The target is an MmcQ/YjbR family DNA-binding protein from Actinomycetes, possibly a single domain of it.

Target sequence: MDLSAGKAGVRSRSPRPCGTAAAGARGYSPFVTTTDDIRRWATALPEVEEVSHFRFKVPVFKVRGRTFLGMGRDETTAVFCVAEQQAADAAQADPSAYESVRRPDARKSFLGLQVELGRVPAERVRNLVEEAWRQQAPKRLAAEYDRHKPV

Starting minibinder sequence: SRRRAELEALLRRYVKRPSRRTAERLFDFLAANPDILSPRARRYLDGIAFMYDDPQDFIRDFLAQ

Folding the sequences together gives this model.
């Protein structure tokens, strides 16, 4: 039974981060983050507006007019507009789950962190929603939120 | 092929008259014909297009790749 890759588990799952101690179930994840989960977490944050993609009709979330998160077409991925270094660190740590996305301009302008939702624990995705919101929100709004947020 | 000829026609229309409408028509053709796209191009279309509010900006970047 050589089903635990990396851990020898089924290699078709999350061989690297599946070793996250958070749950033995992470490799095959019956708790895959859904669009509804992301919507619930995003809309719980201050001054969030949901809009639809002009053609794919998937949700895009904005704070004060700035996009901080949106769903890919089949809703198995999402892009989180977190800090560029945070995205680089995540992509380096687990390139199977995370990718830094850039524009093809000369500066390779950072767009966001693309995440494979089926490869990342829901709690981590929830944290990414808030981190992306914090990155894009006006600084006073984010500071006010942080002062009232439970630890 | 027929689809390649249509793609070229849509590209010419977009280049001749860059607009939301001509960009959207090109976008719709690309989205409906995933097999003519490289895997990298498809991932960009399916996963990143929503980051753009303006389809012209998306198409410009997409074609620059």
């Amino acid at each position: 039974m050589d089903l635990s890759a990396g851990k020898a588990g089924v290699r078709s799952r999350s061989p690297r981060p599946c070793g996250t101690a958070a749950a033995g179930a992470r490799g095959y994840s019956p708790f895959v983050t859904t669009t509804d989960d992301i919507r619930r977490w995003a809309t719980a944050l201050p001054e969030v507006e949901e809009v639809s993609h002009f053609r794919f009709k998937v949700p895009v979330f904005k704070v004060r007019g700035r996009t901080f998160l949106g769903m890919g077409r089949d809703e198995t991925t999402a892009v989180f507009c977190v800090a560029e270094q945070q995205a680089a660190d995540a992509a380096q740590a687990d390139p199977s789950a995370y990718e830094s996305v850039r524009r093809p301009d000369a500066r390779k302008s950072f767009l966001g962190l693309q995440v494979e939702l089926g490869r990342v624990p829901a709690e981590r995705v929830r944290n990414l929603v808030e981190e992306a919101w914090r990155q894009q929100a006006p600084k006073r709004l984010a500071a006010e939120y942080d002062r009232h947020k439970p630890v | 092929s027929r689809r390649r000829a249509e793609l070229e026609a849509l590209l010419r229309r977009y280049v001749k008259r860059p607009s939301r409408r001509t960009a959207e028509r090109l976008f719709d053709f690309l989205a409906a014909n995933p097999d003519i796209l490289s895997p990298r191009a498809r991932r960009y279309l399916d996963g990143i297009a929503f980051m753009y509010d303006d389809p012209q900006d998306f198409i410009r970047d997409f074609l620059a790749q």

All structures and effects on binding here were computed rather than measured, so treat them as plausible guesses.

The first mutant, Met51 to Gln, seemed to hurt predicted binding. The methionine, in the binder's third helix, had rested against the target's Val79 and Cys81. Glutamine instead lay against target Leu111 and hydrogen-bonded to its backbone, probably a poor exchange for covering a hydrophobic patch.

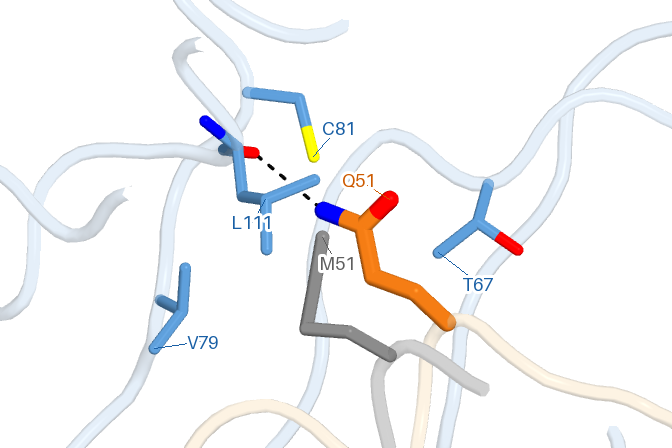
Met51 to Gln, with the old side chain gray, the new one orange, and target Thr67, Val79, Cys81 and Leu111 blue. Each close-up shows one of several predicted models, with close polar atoms joined by dashes; a bond that most other predictions lack is treated as absent in the text.

As I read it, Asp61 to Glu, in the fourth helix, was a predicted loss for binding. Aspartate had formed a salt bridge with target Arg103. The longer glutamate kept contact with target Pro104 but lost the bridge and sat near the like charge of target Asp105, while the binder shifted. Conserving charge was apparently not enough.

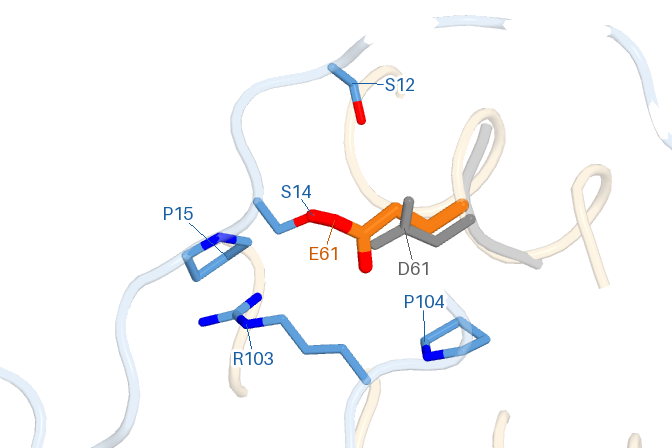
Asp61 to Glu near target Arg103 and Pro104, with the old binder superimposed on the new pose.

After Glu24 to Leu, in the second helix, predicted binding improved. Leucine gave up a salt bridge to target Arg55 but still lay against that residue and now reached target Phe54. Covering the aromatic ring likely outweighed both the bridge and a lost backbone hydrogen bond from binder Phe50 to target His53. This became the running best.

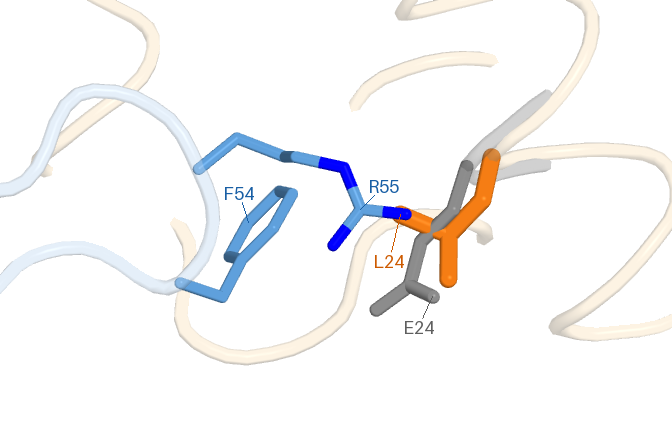
Glu24 to Leu beside target Phe54 and Arg55.

Phe50 to Asp seemed to hurt modelled binding badly. From the third helix, the ring had lain against the target's His53, Val60, Gly70, Met71, Gly72 and Val79. The mutant could not be placed reliably, but I suspect that burying a charge in this largely nonpolar site was costly.

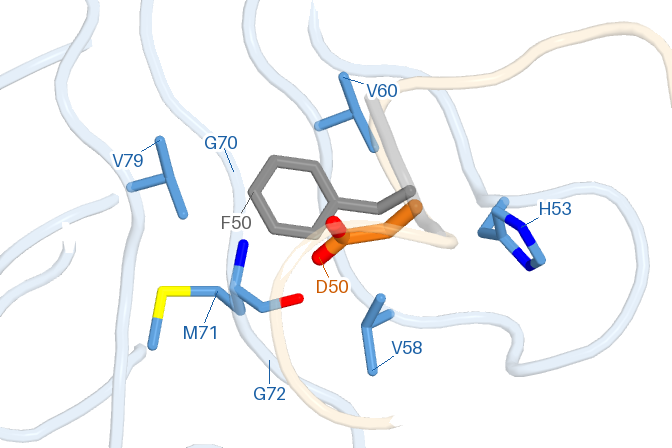
Phe50 to Asp, overlaid on the earlier pose among target His53, Val60, Met71 and Val79.

To my eye, Asp54 to Thr with Asp61 to Pro was a large predicted loss. Binder loop position 54 went from no steady contact to grazing target Phe54. Proline touched target Pro104 and Asp105 but lost the bridge to Arg103, and it may have strained the fourth helix. I suspect the proline, though the two mutations were not separated.

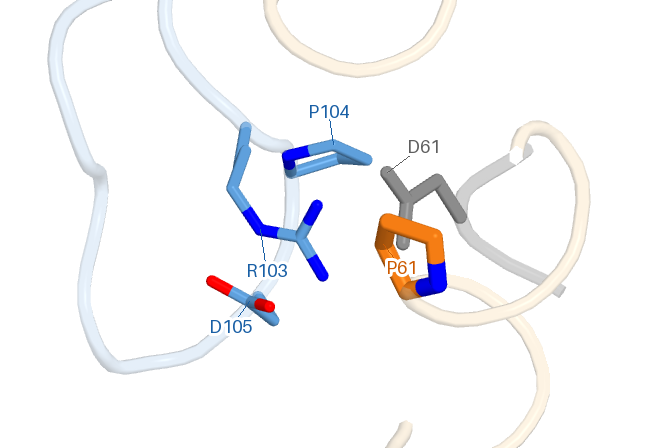
Asp61 to Pro beside target Arg103, Pro104 and Asp105.

With Arg20 to Val and Asp53 to Ile, computed binding fell sharply, and no reliable pose emerged. Binder Arg20, in the second helix, had no steady partner, whereas Asp53, in the loop after the third, had paired with target Lys62. Losing that salt bridge is the likelier cause, although neither mutation was tried alone.

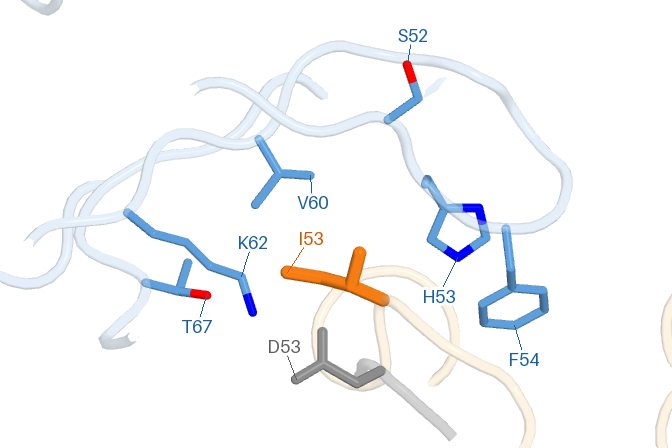
Asp53 to Ile, overlaid on the earlier pose near target Phe54, Val60, Lys62 and Thr67.

Phe50 to Lys appeared to damage predicted binding severely. Lysine reached most of the ring's former neighbours on the target, though not Val60. Taken with the aspartate result, this suggested that the site tolerated neither sign of charge.

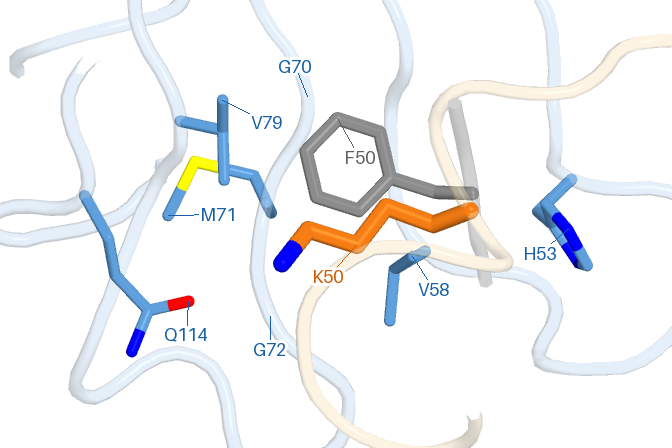
Phe50 to Lys among target His53, Gly70, Met71, Gly72 and Val79.

I read Leu45 to Ser, in the third helix, as a large loss in the model. Leucine had leaned on target Phe56, which serine only brushed, and binder Phe50 and Met51 lost contact with target Met71 and Val79, respectively. The leucine's bulk may have helped seat the whole helix.

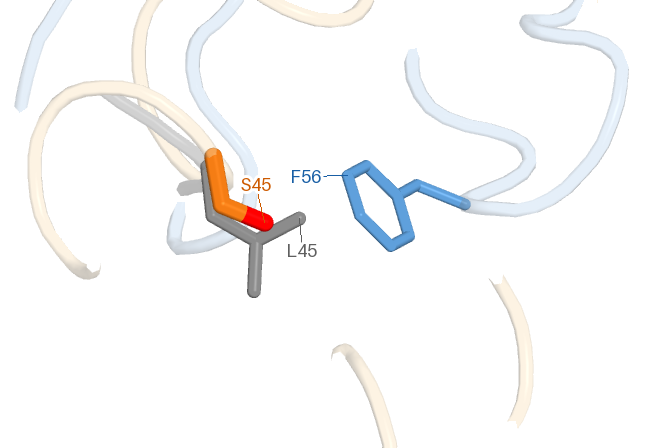
Leu45 to Ser beside target Phe56.

After Gly47 to Ser, also in the third helix, predicted binding weakened. Glycine had skimmed target Gly72, Thr77, Val79 and Gln114. Serine gained a hydrogen bond to Gln114, but the backbone of binder Ala49 lost its bond to target His53, so the helix may have settled less favorably.

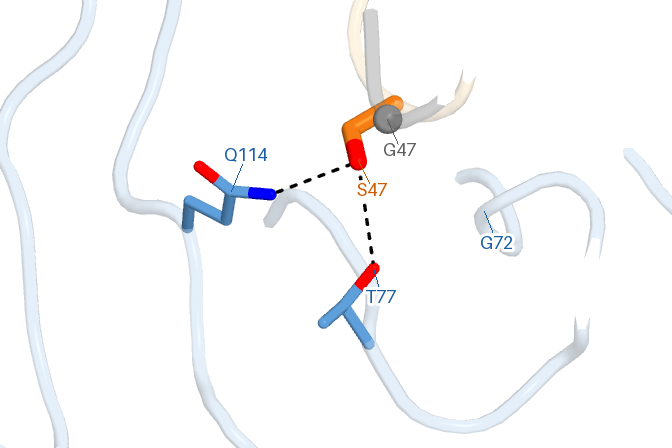
Gly47 to Ser near target Gly72, Thr77 and Gln114.

Leu24 to Tyr with Ala31 to Ser, both in the second helix, seemed to hurt computed binding. Tyrosine still lay against target Phe54 and Arg55, and serine kept the contact with target Phe56 and the backbone hydrogen bond to Arg73. However, binder Phe27 and Ala49 lost contacts with target His53, as did binder Leu45 with target Phe56. Either larger side chain could have disturbed its neighbours.

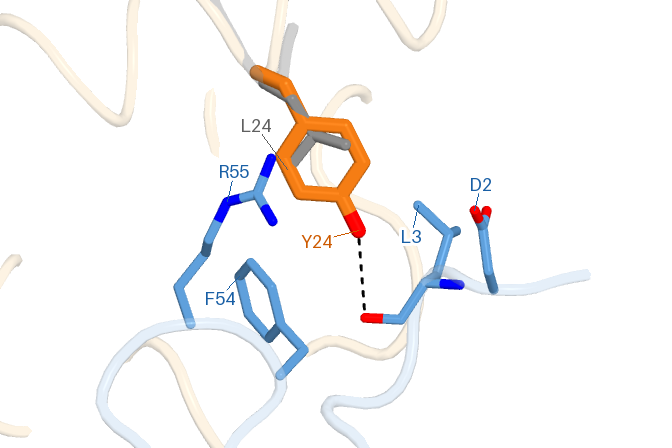
Leu24 to Tyr with target Asp2, Leu3, Phe54 and Arg55.

The way I saw it, Ala49 to Ser with Phe50 to Asn was a large predicted gain. Alanine had bonded to target His53 through its backbone; serine also hydrogen-bonded to His53 and added contact with target Phe54. Asparagine traded the ring's broad packing for hydrogen bonds to the backbone of target Gly70 and Met71. A neutral amide can satisfy backbone groups without the cost of burying a charge, which may distinguish it from aspartate and lysine.

Binder Ile48, Met51 and Phe58 also picked up target Gln114, Thr67 and Phe54, respectively. Neither mutation can be credited alone, and both joined Leu24 in the running best.

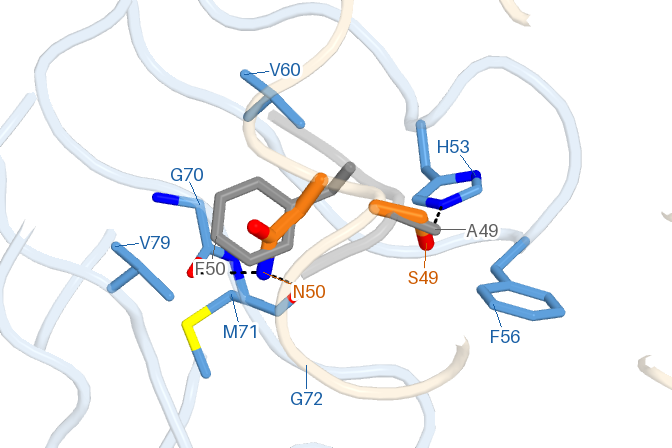
Ala49 to Ser and Phe50 to Asn among target His53, Val60, Gly70, Met71 and Val79.

After Gln65 to Thr, predicted binding was essentially unchanged, and the running best stood. Both side chains touched target Pro104 from the binder's C-terminus, a contact that apparently did not need glutamine.

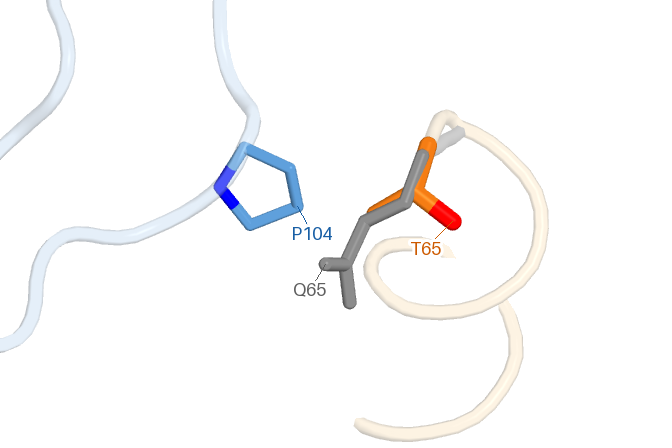
Gln65 to Thr beside target Pro104.

Gly47 to Asn with Ile48 to Val seemed not to matter in the model and was not kept. Asparagine turned a glancing contact with target Thr77 into a hydrogen bond, while the shorter valine kept target Val101 but lost Gln114. Binder Arg43 also lost its bonds to target Glu99, Gln114 and Glu116. These changes may have cancelled, or each may have been minor.

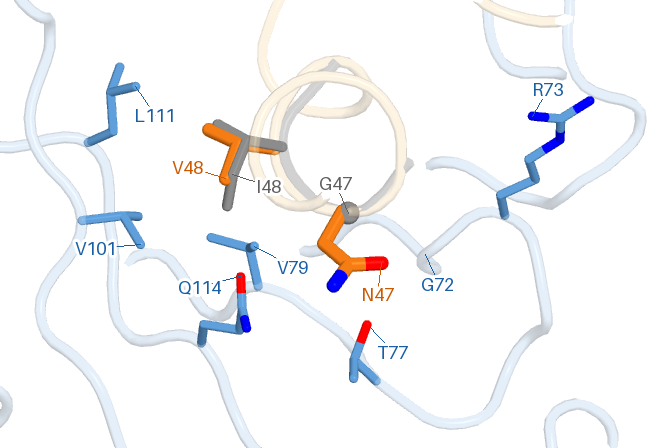
Gly47 to Asn and Ile48 to Val near target Thr77, Val101 and Gln114.

I took Tyr52 to Phe with Pro55 to Val as a predicted loss. The binder's loop tyrosine had rested on target Leu111, whereas phenylalanine only grazed Leu111 and Phe54. Valine, at the start of the fourth helix, kept proline's contact with target Phe54, but binder Leu24 and Asp28 lost their packing against target Phe54 and Arg55, respectively. Either mutation could have altered the turn between the helices.

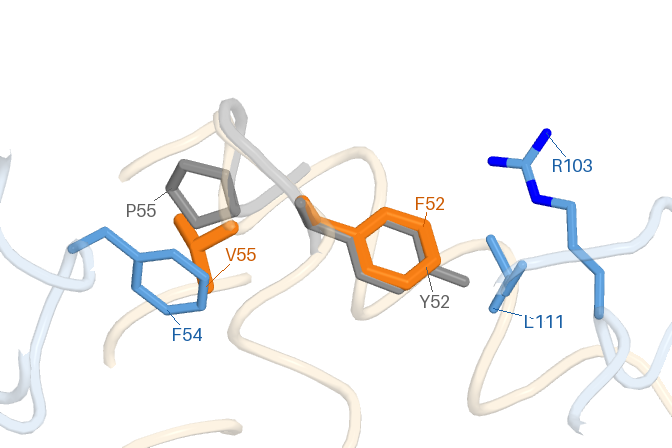
Tyr52 to Phe and Pro55 to Val near target Phe54, Arg103 and Leu111.

Following Asp46 to Leu with Gly47 to Asn, computed binding stayed about level, so neither was retained. Leucine lost the salt bridge to target Arg73 but preserved the packing and the backbone-to-backbone hydrogen bond, which perhaps mattered more than charge. Asparagine again lay against target Thr77, so size alone was unlikely to explain the earlier serine result at position 47.

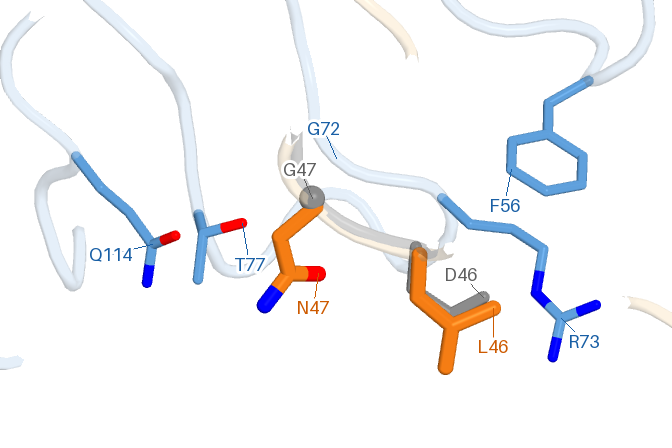
Asp46 to Leu and Gly47 to Asn near target Phe56, Arg73 and Thr77.

Ile48 to Val with Asp57 to Glu appeared to make no real difference to predicted binding and was left behind. Valine again kept target Val101 and lost Gln114. In the fourth helix, glutamate formed a salt bridge with target Arg103 where aspartate had no steady contact, but with no net benefit in this pairing.

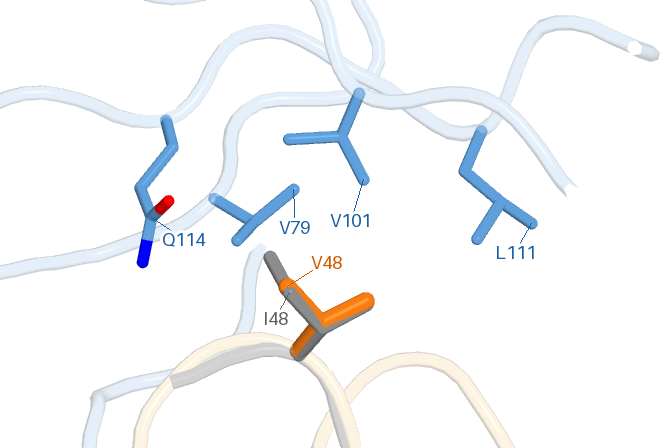
Ile48 to Val among target Val79, Val101, Leu111 and Gln114.

To me, Ala64 to Gln was a non-event for modelled binding, and alanine stayed. At the end of the fourth helix, glutamine made fuller contact with target Pro104, which alanine had only brushed. Binder Arg43 again lost its polar bonds without an evident penalty.

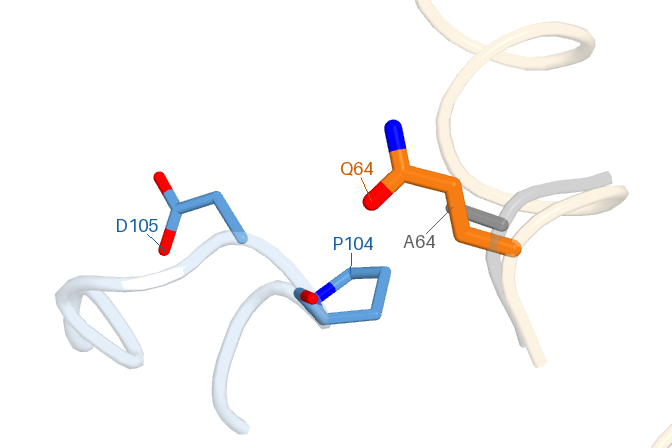
Ala64 to Gln beside target Pro104 and Asp105.

After Arg43 to Thr, in the third helix, predicted binding was about the same, and the mutation was not adopted. Arginine had formed salt bridges with target Glu99 and Glu116 and a hydrogen bond with Gln114; threonine merely grazed Gln114. Such bonds may gain little over interactions with water, which would fit their loss in earlier neutral mutants.

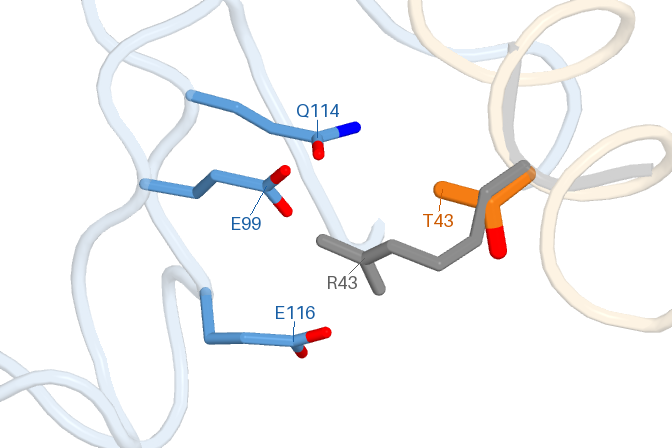
Arg43 to Thr near target Glu99, Gln114 and Glu116.

Asp28 to Glu, in the second helix, seemed not to affect computed binding and was not carried forward. Both acids lay against target Arg55 and formed a salt bridge with it. Unlike binder position 61, this site apparently accommodated the extra length.

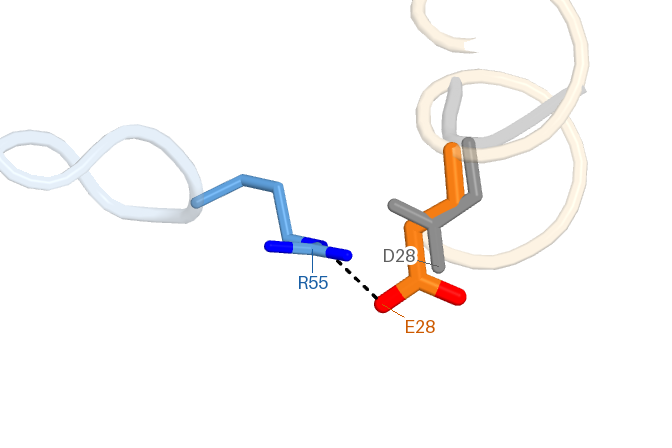
Asp28 to Glu beside target Arg55.

The best design overall carried Glu24 to Leu, Ala49 to Ser and Phe50 to Asn. It was predicted to bind far better than the start, with a confidently modelled interface.

Final sequence: SRRRAELEALLRRYVKRPSRRTALRLFDFLAANPDILSPRARRYLDGISNMYDDPQDFIRDFLAQ

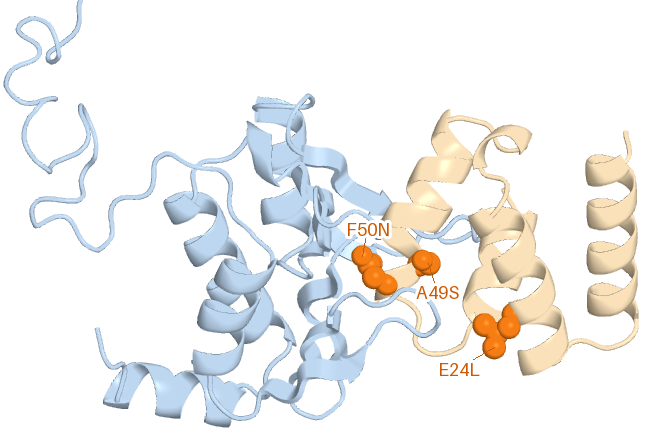
The final complex, with the target pale blue, the binder pale orange and the mutated side chains as orange spheres.

Overall, the predictions favored hydrophobic cover for the target loop from His53 to Phe56, supplied by binder Leu24 and Leu45 and probably Phe27, which was never varied. In the third helix they favored the neutral hydrogen-bonding pair Ser49 and Asn50, facing target His53 and the Gly70 and Met71 backbone, with methionine at 51 against target Val79 and Cys81. They preferred aspartate at binder position 61 for target Arg103 and, on evidence from double mutants only, binder Asp53 for target Lys62 and an intact Tyr52 and Pro55.

They disfavored either charge at binder position 50, serine at 45 or 47, glutamine at 51, and glutamate or probably proline at 61. The salt bridges of binder Arg43 and Asp46 looked dispensable, and the mutations tried at 28, 48, 57, 64 and 65 brought no predicted gain.